# Fitting a helical minibinder to LivG

The site on LivG, the ATP-binding protein of a bacterial branched-chain amino acid transporter, mixes exposed hydrophobic side chains with charged and polar groups. A binder must cover the former without stranding the latter away from water. The effects on binding described here, like the structures, are computed rather than measured.

Target sequence: MEKLMNDILLDVRGLSKHFGGILALNEVSFSLEKGSVTSLIGPNGAGKTTFINVVTGIHAPDSGEIHFQGEDLAGMEAHLVASKGIGRTFQLVELFSSLNVLENAMVGRHSESHSGMLSCGFSLPSARKEEKRIRDEAMESLIMVGLEKRAPDPISKLPLGERKLVGVARALTMKPRFLMLDEPAGGLAAHEIKNLVELIHQLVSKGLTILVVEHNMPFIMSLSEKVIVLNEGAKIAEGPPQEVRTNEKVIKAYLGEEV

Starting binder: MSERFLNLIKDLLEIIKEYKDNEKLKEAYDDVKKSIKENAEKGPDEVSKSLVKIVKKHIKKLGEDEDIEVAFKVYQLDDAVAYFIQALKLL

Folding the sequences together gives this model.
Amino acid sequence: MEKLMNDILLDVRGLSKHFGGILALNEVSFSLEKGSVTSLIGPNGAGKTTFINVVTGIHAPDSGEIHFQGEDLAGMEAHLVASKGIGRTFQLVELFSSLNVLENAMVGRHSESHSGMLSCGFSLPSARKEEKRIRDEAMESLIMVGLEKRAPDPISKLPLGERKLVGVARALTMKPRFLMLDEPAGGLAAHEIKNLVELIHQLVSKGLTILVVEHNMPFIMSLSEKVIVLNEGAKIAEGPPQEVRTNEKVIKAYLGEEV
Amino acid sequence: MSERFLNLIKDLLEIIKEYKDNEKLKEAYDDVKKSIKENAEKGPDEVSKSLVKIVKKHIKKLGEDEDIEVAFKVYQLDDAVAYFIQALKLL
């Protein structure tokens, strides 16, 4: 079913990126609809992490455009991209063991720490008033991931699946419109993956648009409405999970790698 | 210096501990560790200022490195330091 174009949240056009002589992204184009779950998959080295880093402003693309809510963000600095409503998690959750769950979520409210320590934003509220606001927002994020009762707990008491959800809550404290999850199912048991899938759908029902970067085809079959496949920096397939799974280019790309 | 401050320093060093085993990232690890040794007694603000400078230095050096994993890890250092600085405000 074709959707109206005004429902497009992210429109990536001809996106390319080199690292030295290595072409990490090669004219990648696709769009994401508002309120959708899309999976970005591919073999190792396919360009998935490079894509996240370029969209979030960590790396500037060599060419192409990244239209988010109608504004081209290509080459924009990471803190400005975040202020436009793009958030992400990292593949490995790096939590501070000496902080409790709530405090780990609170550290997600950094404003100018990418390549810069301070911004004009830090001069506005009193330190105590700003801390209360950050604490309230972190608690809201924990509620969104179902961890509010864990707020006072040390991180050491959490199984891996809950630690990953703390990482998601940390990313949510900036109230993104678009969230990229980097291999969120890695290392999880089957029941934890099921809970993660249900959570992702709940977040989307509350208005989030989510891109899930994964390697594992079976877990994305029930997760996403659309799957995008990268191989050697280029998009080789896009469509519903059932069509992508049987795509010969996709099958061939994964046969060149142990899955 | 407070116990919580010491513990956050240990957490940061644990987060980046594998950098010491990479030939290109080892200098960044050593710079962070040296900065902490030199500035911890002066307080969290001086540690934060020093770490921001170190991150900027290594992003400039390694952020476009031809080894893509090195380029990604130096930006992971940026995020780790950013979270650390925000965590210091909880003290």

The 91-residue binder meets the target mainly through helices 1 and 4. Each variant is compared with the parent sequence, the best design up to that point.

## G63R and F84I

The binder's loop residue Gly63 grazes target Phe19 and His59, while Phe84 in helix 4 rests against target Phe96. The predicted effect of these mutations is to weaken binding greatly.

Arg63 makes only glancing contacts. Ile84 still reaches Phe96, but packing against target Ser98, His59 and Phe90 is lost elsewhere. Either reduced loop flexibility or the missing aromatic ring could be responsible.

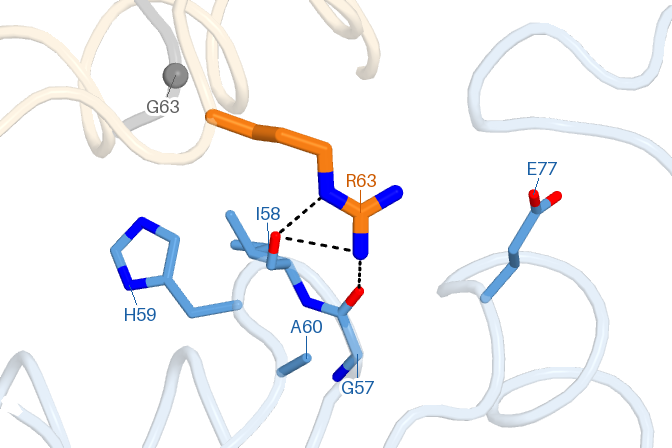
G63R near target Ile58, His59 and Glu77, with the old side chain gray, the new one orange and target residues blue. Dashes in these pictures mark polar contacts in a single prediction; some don't hold up in repeat predictions, and the text doesn't count them.

## A82H

Ala82, in binder helix 4, lies at the fringe of target His110. Swapping in histidine is expected to leave an about equally good binder.

His82 lies against His110 and hydrogen bonds to it, but contacts with target His59 and Arg109 disappear, perhaps cancelling the gain. The parent sequence stays.

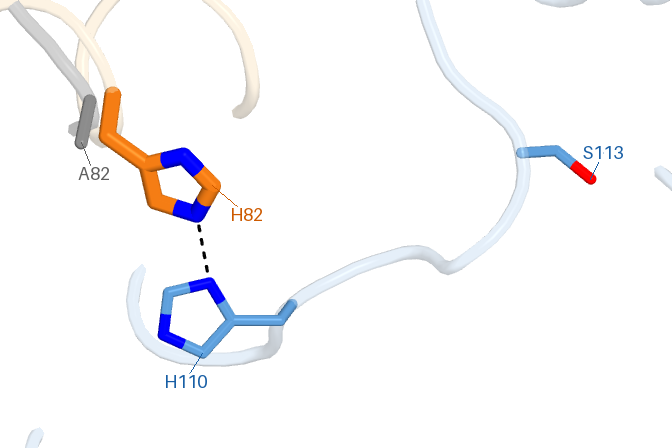
A82H with target His110 and Ser113.

## D78S and Y83D

In binder helix 4, Asp78 contacts target His114 and hydrogen bonds to the Ser115 backbone. Tyr83 sits among target Phe96, Val107, His110 and Arg170. This variant's affinity is estimated to be far lower than the parent's.

No reliable bound arrangement emerges. Putting a small, charged group in place of a ring among hydrophobic neighbours is a plausible cause, although D78S may contribute.

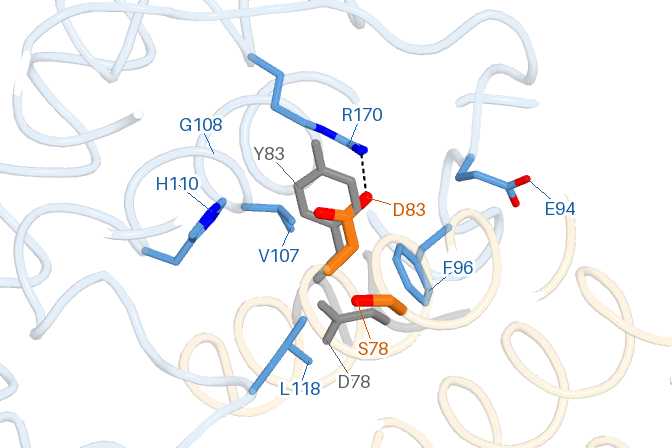
Y83D and D78S with target residues including Phe96, Val107, Leu118 and Arg170.

## F84Y and L90R

Binder Phe84 contacts target Phe96, and Leu90, near the end of helix 4, lies against target Glu103 and Met106. The computed verdict on this pair is much worse binding.

The complex is too uncertain for contacts to be read. Both mutations bring polar groups to positions of nonpolar packing, which may be costly even with Glu103 available to an arginine.

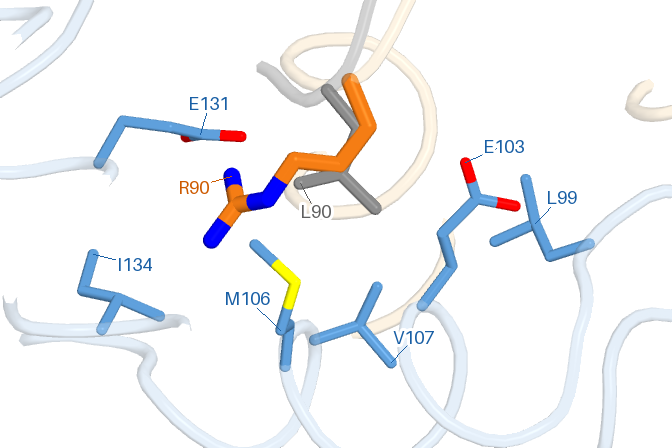
L90R with target residues including Leu99, Glu103, Met106 and Val107.

## R4P, K89E and L90I

Arg4 in binder helix 1 forms a salt bridge with target Glu103. Lys89 in helix 4 leans on target Phe122, and Leu90 on Glu103 and Met106. In the modelled complex, the variant binds far less favorably than the parent.

Pro4 loses the salt bridge, Glu89 only brushes Phe122, and binder Asn7 leaves target Ser98. Ile90 keeps its neighbours and adds Val107. The lost charge pair and proline's poor fit in helices are possible causes.

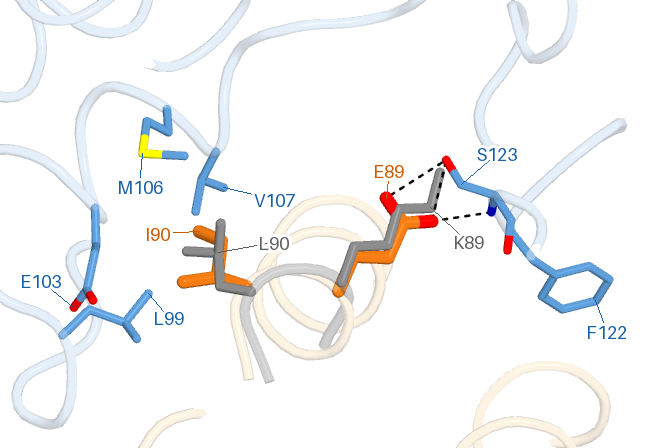
L90I and K89E with target residues including Glu103, Met106, Val107 and Phe122.

## D11E, K56M and Y83F

Asp11 in binder helix 1 lies against target Phe96 and hydrogen bonds to the Ser97–Ser98 loop. Lys56 in helix 3 skims target Ser115, and Tyr83 occupies the patch around Phe96 and Val107. According to the prediction, this variant binds worse than the parent.

Glu11 still hydrogen bonds to the loop, Met56 has no lasting partner, and Phe83 stays in the patch. Binder Asn7, Ile15 and Gln76 each lose a contact, suggesting that the longer glutamate may displace helix 1.

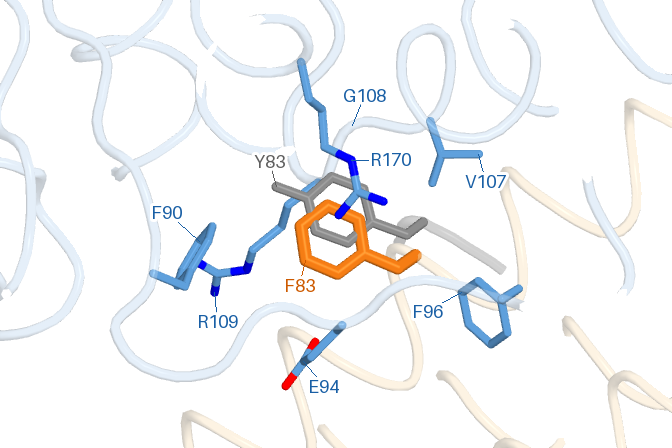
Y83F with target residues including Phe90, Phe96, Val107 and Arg170.

## I15N, D78A and Y83F

Ile15 in binder helix 1 covers target Glu94 and Phe96. Asp78 engages target His114 and Ser115, and Tyr83 lies beside Val107. Together, the mutations are predicted to weaken binding.

Asn15 gives up Phe96, Ala78 loses its contacts, and Phe83 keeps Phe96, Val107 and Arg170. The salt bridge from binder Glu64 to target Lys17 also breaks. Uncovering part of Phe96 may account for some of the loss.

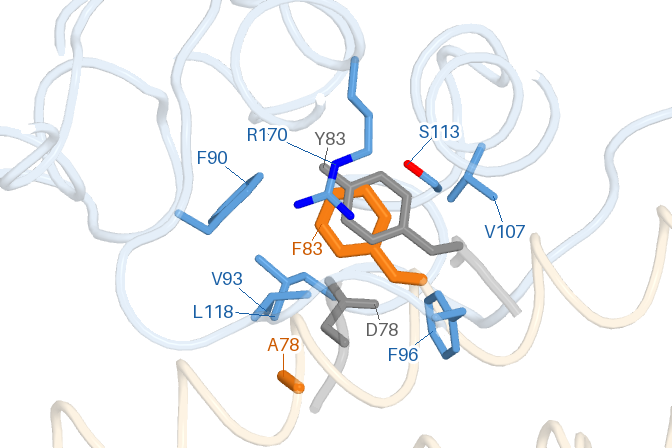
Y83F and D78A with target residues including Phe96, Val107, Leu118 and Arg170.

## F72H and I85F

In binder helix 4, Phe72 sits against target Thr49, while Ile85 has no consistent partner. Swapping in these mutations is expected to give a stronger binder.

His72 retains Thr49 and hydrogen bonds to target Thr50, and Phe85 just reaches target Leu118. Binder Tyr75 loses its hydrogen bond to the target Ile58 backbone. A polar ring plausibly suits the threonines, though the two effects cannot be separated. The variant becomes the parent sequence.

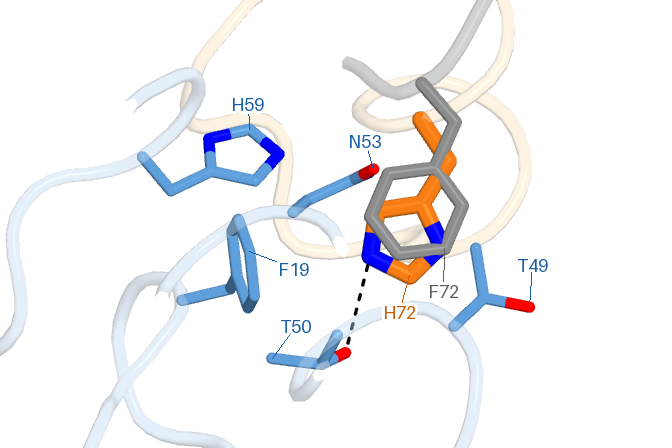
F72H with target Phe19, Thr49, Thr50, Asn53 and His59.

## Q86G

Gln86 in binder helix 4 presses against target Val107 and His110. The Q86G variant's affinity is estimated to be higher than the parent's.

Gly86 makes only faint contact, but binder Lys89 now lies against His110, and Ile68 against target Ile22. Glycine usually destabilizes helices, so the benefit may come from relieved crowding that lets the helix settle. Q86G is carried forward.

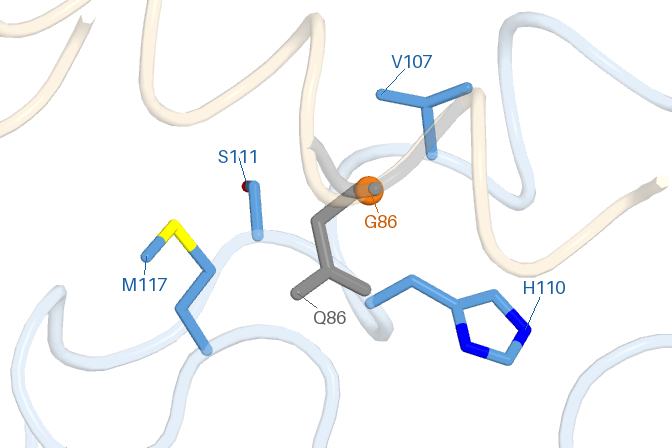
Q86G with target Val107, His110, Ser111 and Met117.

## D78A, F85I and K89Q

In the current parent, Asp78 has no persistent contact, Phe85 rests on target Met117, and Lys89 lies along target His110, hydrogen bonding to its backbone. The computed call for this variant is worse binding.

Ala78 brushes Met117 and Ile85 keeps it, while Gln89 touches His110 without the hydrogen bond. Losing that bond and the Glu64 salt bridge to target Lys17 may outweigh new contacts with target Leu99 and Leu118.

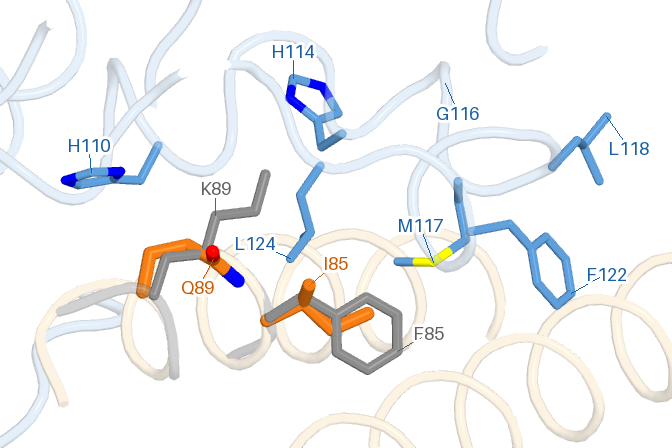
K89Q and F85I with target residues including His110, Met117 and Leu118.

## R4K and K89L

Binder Arg4 pairs with target Glu103, and Lys89 bonds to the target His110 backbone. In the modelled complex, this variant binds less favorably than the parent.

Lys4 keeps the charge but not the salt bridge, perhaps lacking arginine's reach. Leu89, whose side chain cannot hydrogen bond, shifts to target His114. Some packing against target Phe96 and Ser98 also goes. The two missing polar links offer a likely explanation.

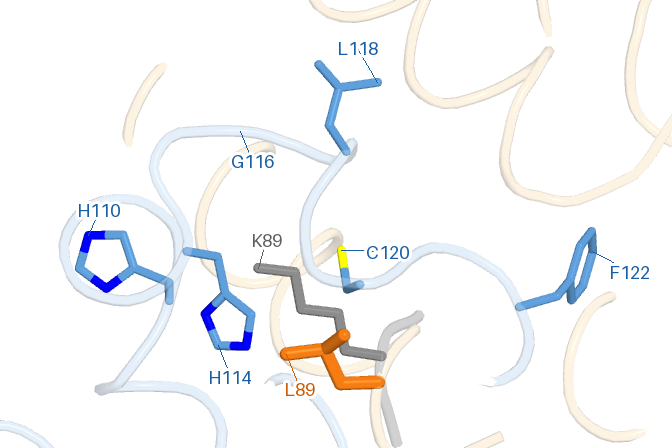
K89L with target residues including His110, His114 and Phe122.

## Y83F

Binder Tyr83 now contacts target Glu94, Phe96, Val107, Ser111 and Arg170. According to the prediction, removing its hydroxyl makes little difference to binding.

Phe83 trades Glu94 and Ser111 for target Phe90, and binder Asp79 no longer sits close to the like-charged Glu94. The hydroxyl appears dispensable, which points to the accompanying mutations in the earlier Y83F variants. The parent is retained.

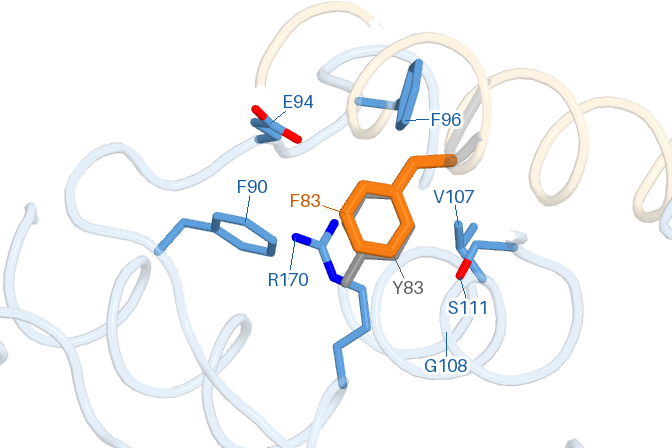
Y83F with target residues including Phe90, Glu94, Phe96, Val107 and Arg170.

## Y75N, Q76L and D79E

Along binder helix 4, Tyr75 covers target Ile58 and His59. Gln76 and Asp79 contact target Phe90, with Asp79 also near the negative Glu94. These mutations are predicted to leave binding about as it is.

All three replacements keep the same packing partners, and binder Tyr83 gains Phe90. This stretch may be tolerant, or gains and losses may offset each other. The parent is unchanged.

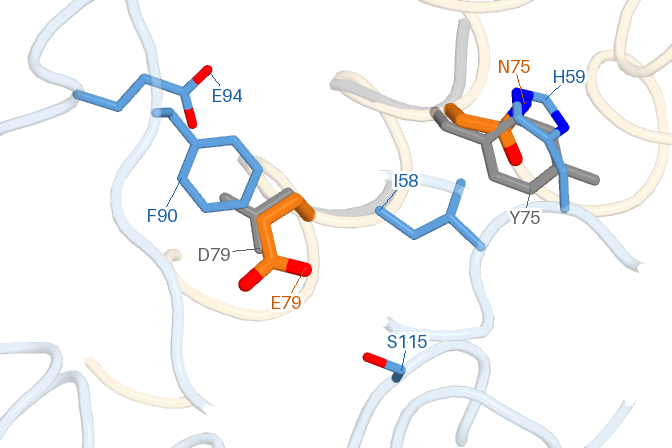
D79E and Y75N with target residues including Ile58, His59, Phe90 and Glu94.

## A71S

Ala71 in binder helix 4 sits against the ring of target Phe19. Swapping in serine is expected to leave a weaker binder.

Ser71 keeps Phe19 and adds a hydrogen bond to target His59. That bond probably fails to repay the cost of removing water from a hydroxyl beside an aromatic ring, and serine also favors helices less than alanine does.

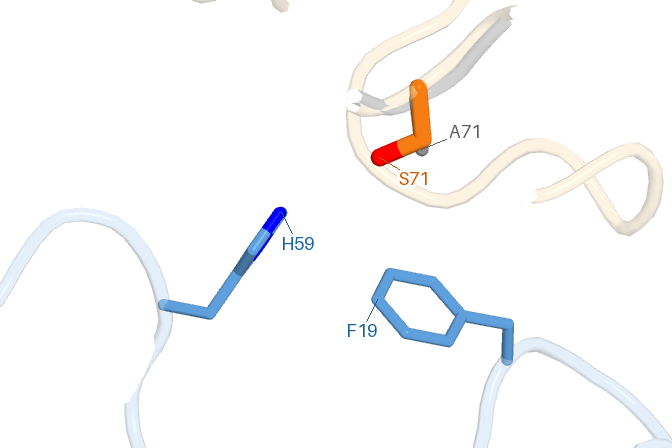
A71S with target Phe19 and His59.

## E18I, G86D and L90S

Glu18 in binder helix 1 has no regular partner. Gly86 lies lightly against target Val107, His110 and Ser111, and Leu90 covers target Glu103, Met106 and His110. The variant's affinity is estimated to be far below the parent's.

Ile18 skims target Leu92, Asp86 presses into Val107 and His110, and Ser90 loses leucine's packing. Binder Ala87 and Lys89 lose contact with target Phe96 and His110, respectively. Renewed crowding, a charge against valine and an uncovered Met106 could all contribute.

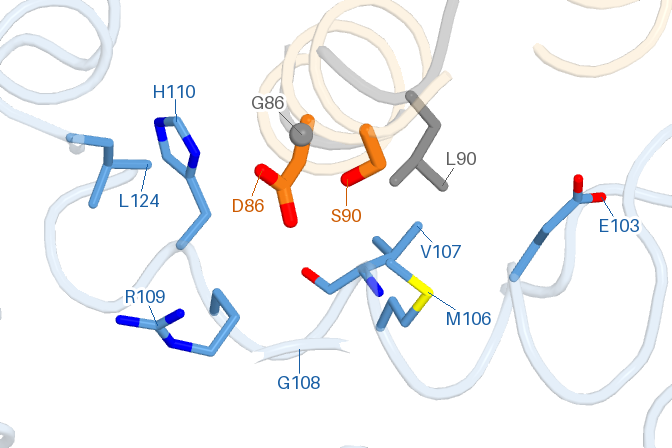
G86D and L90S with target residues including Glu103, Met106, Val107 and His110.

## I9M, D79I and Y83F

Ile9 in binder helix 1 makes no sustained target contact. Asp79 lies against target Phe90 near Glu94, and Tyr83 sits by Phe96 and Val107. The computed verdict is better binding, and the variant becomes the parent.

Met9 remains uninvolved, Ile79 spans target Ile58 and Phe90, and Phe83 also reaches Phe90. Binder Glu64, Glu66 and His72 gain contacts with target Gly20, Ile22 and His59, respectively. Since Y83F alone is about neutral despite easing the charge clash, hydrophobic packing by Ile79 is the likeliest source, though it is never tested alone.

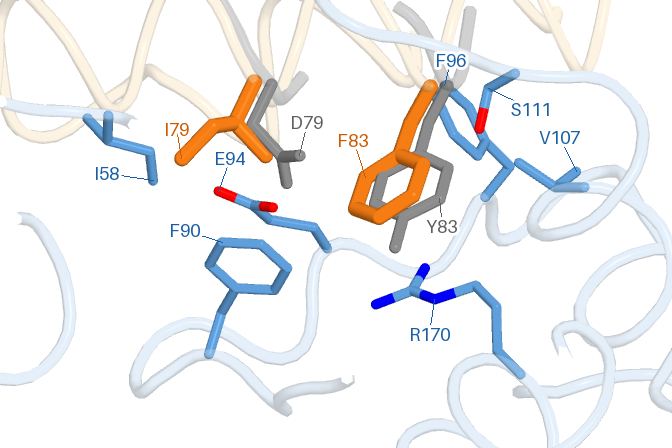
Y83F and D79I with target residues including Ile58, Phe90, Glu94 and Phe96.

## The resulting design

The best design carries I9M, F72H, D79I, Y83F, I85F and Q86G. It is predicted to bind far better than the starting binder, with a confidently modelled interface.

Final sequence: MSERFLNLMKDLLEIIKEYKDNEKLKEAYDDVKKSIKENAEKGPDEVSKSLVKIVKKHIKKLGEDEDIEVAHKVYQLDIAVAFFFGALKLL

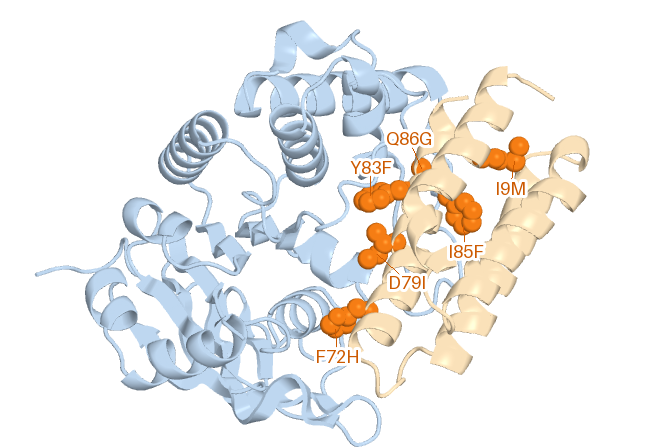
The final complex, with the target pale blue, the binder pale orange and side chains that differ from the start as orange spheres.

## What LivG asks of a binder

The predictions favor a hydrophobic face over target Ile58, Phe90, Phe96, Val107 and Met106, supplied by isoleucine at binder position 79, aromatic rings at 83 and 84, and leucine at 90. Leu8 and Ile15 complete the cover of Phe96, and Phe85 rests on Met117. Room matters too, with glycine preferred to glutamine at 86 and alanine to serine at 71.

Around this face, the favored designs pair binder Arg4 with target Glu103, Asp11 with the Ser97–Ser98 loop, Glu64 with Lys17, His72 with Thr50 and Lys89 with the His110 backbone. Most of these preferences rest on combined mutations or modelled contacts and remain tentative. The predictions argue against acidic residues at 83 or 86, against replacing Phe84 or Leu90, and against adding a hydrogen bond at the expense of a well-seated nonpolar contact.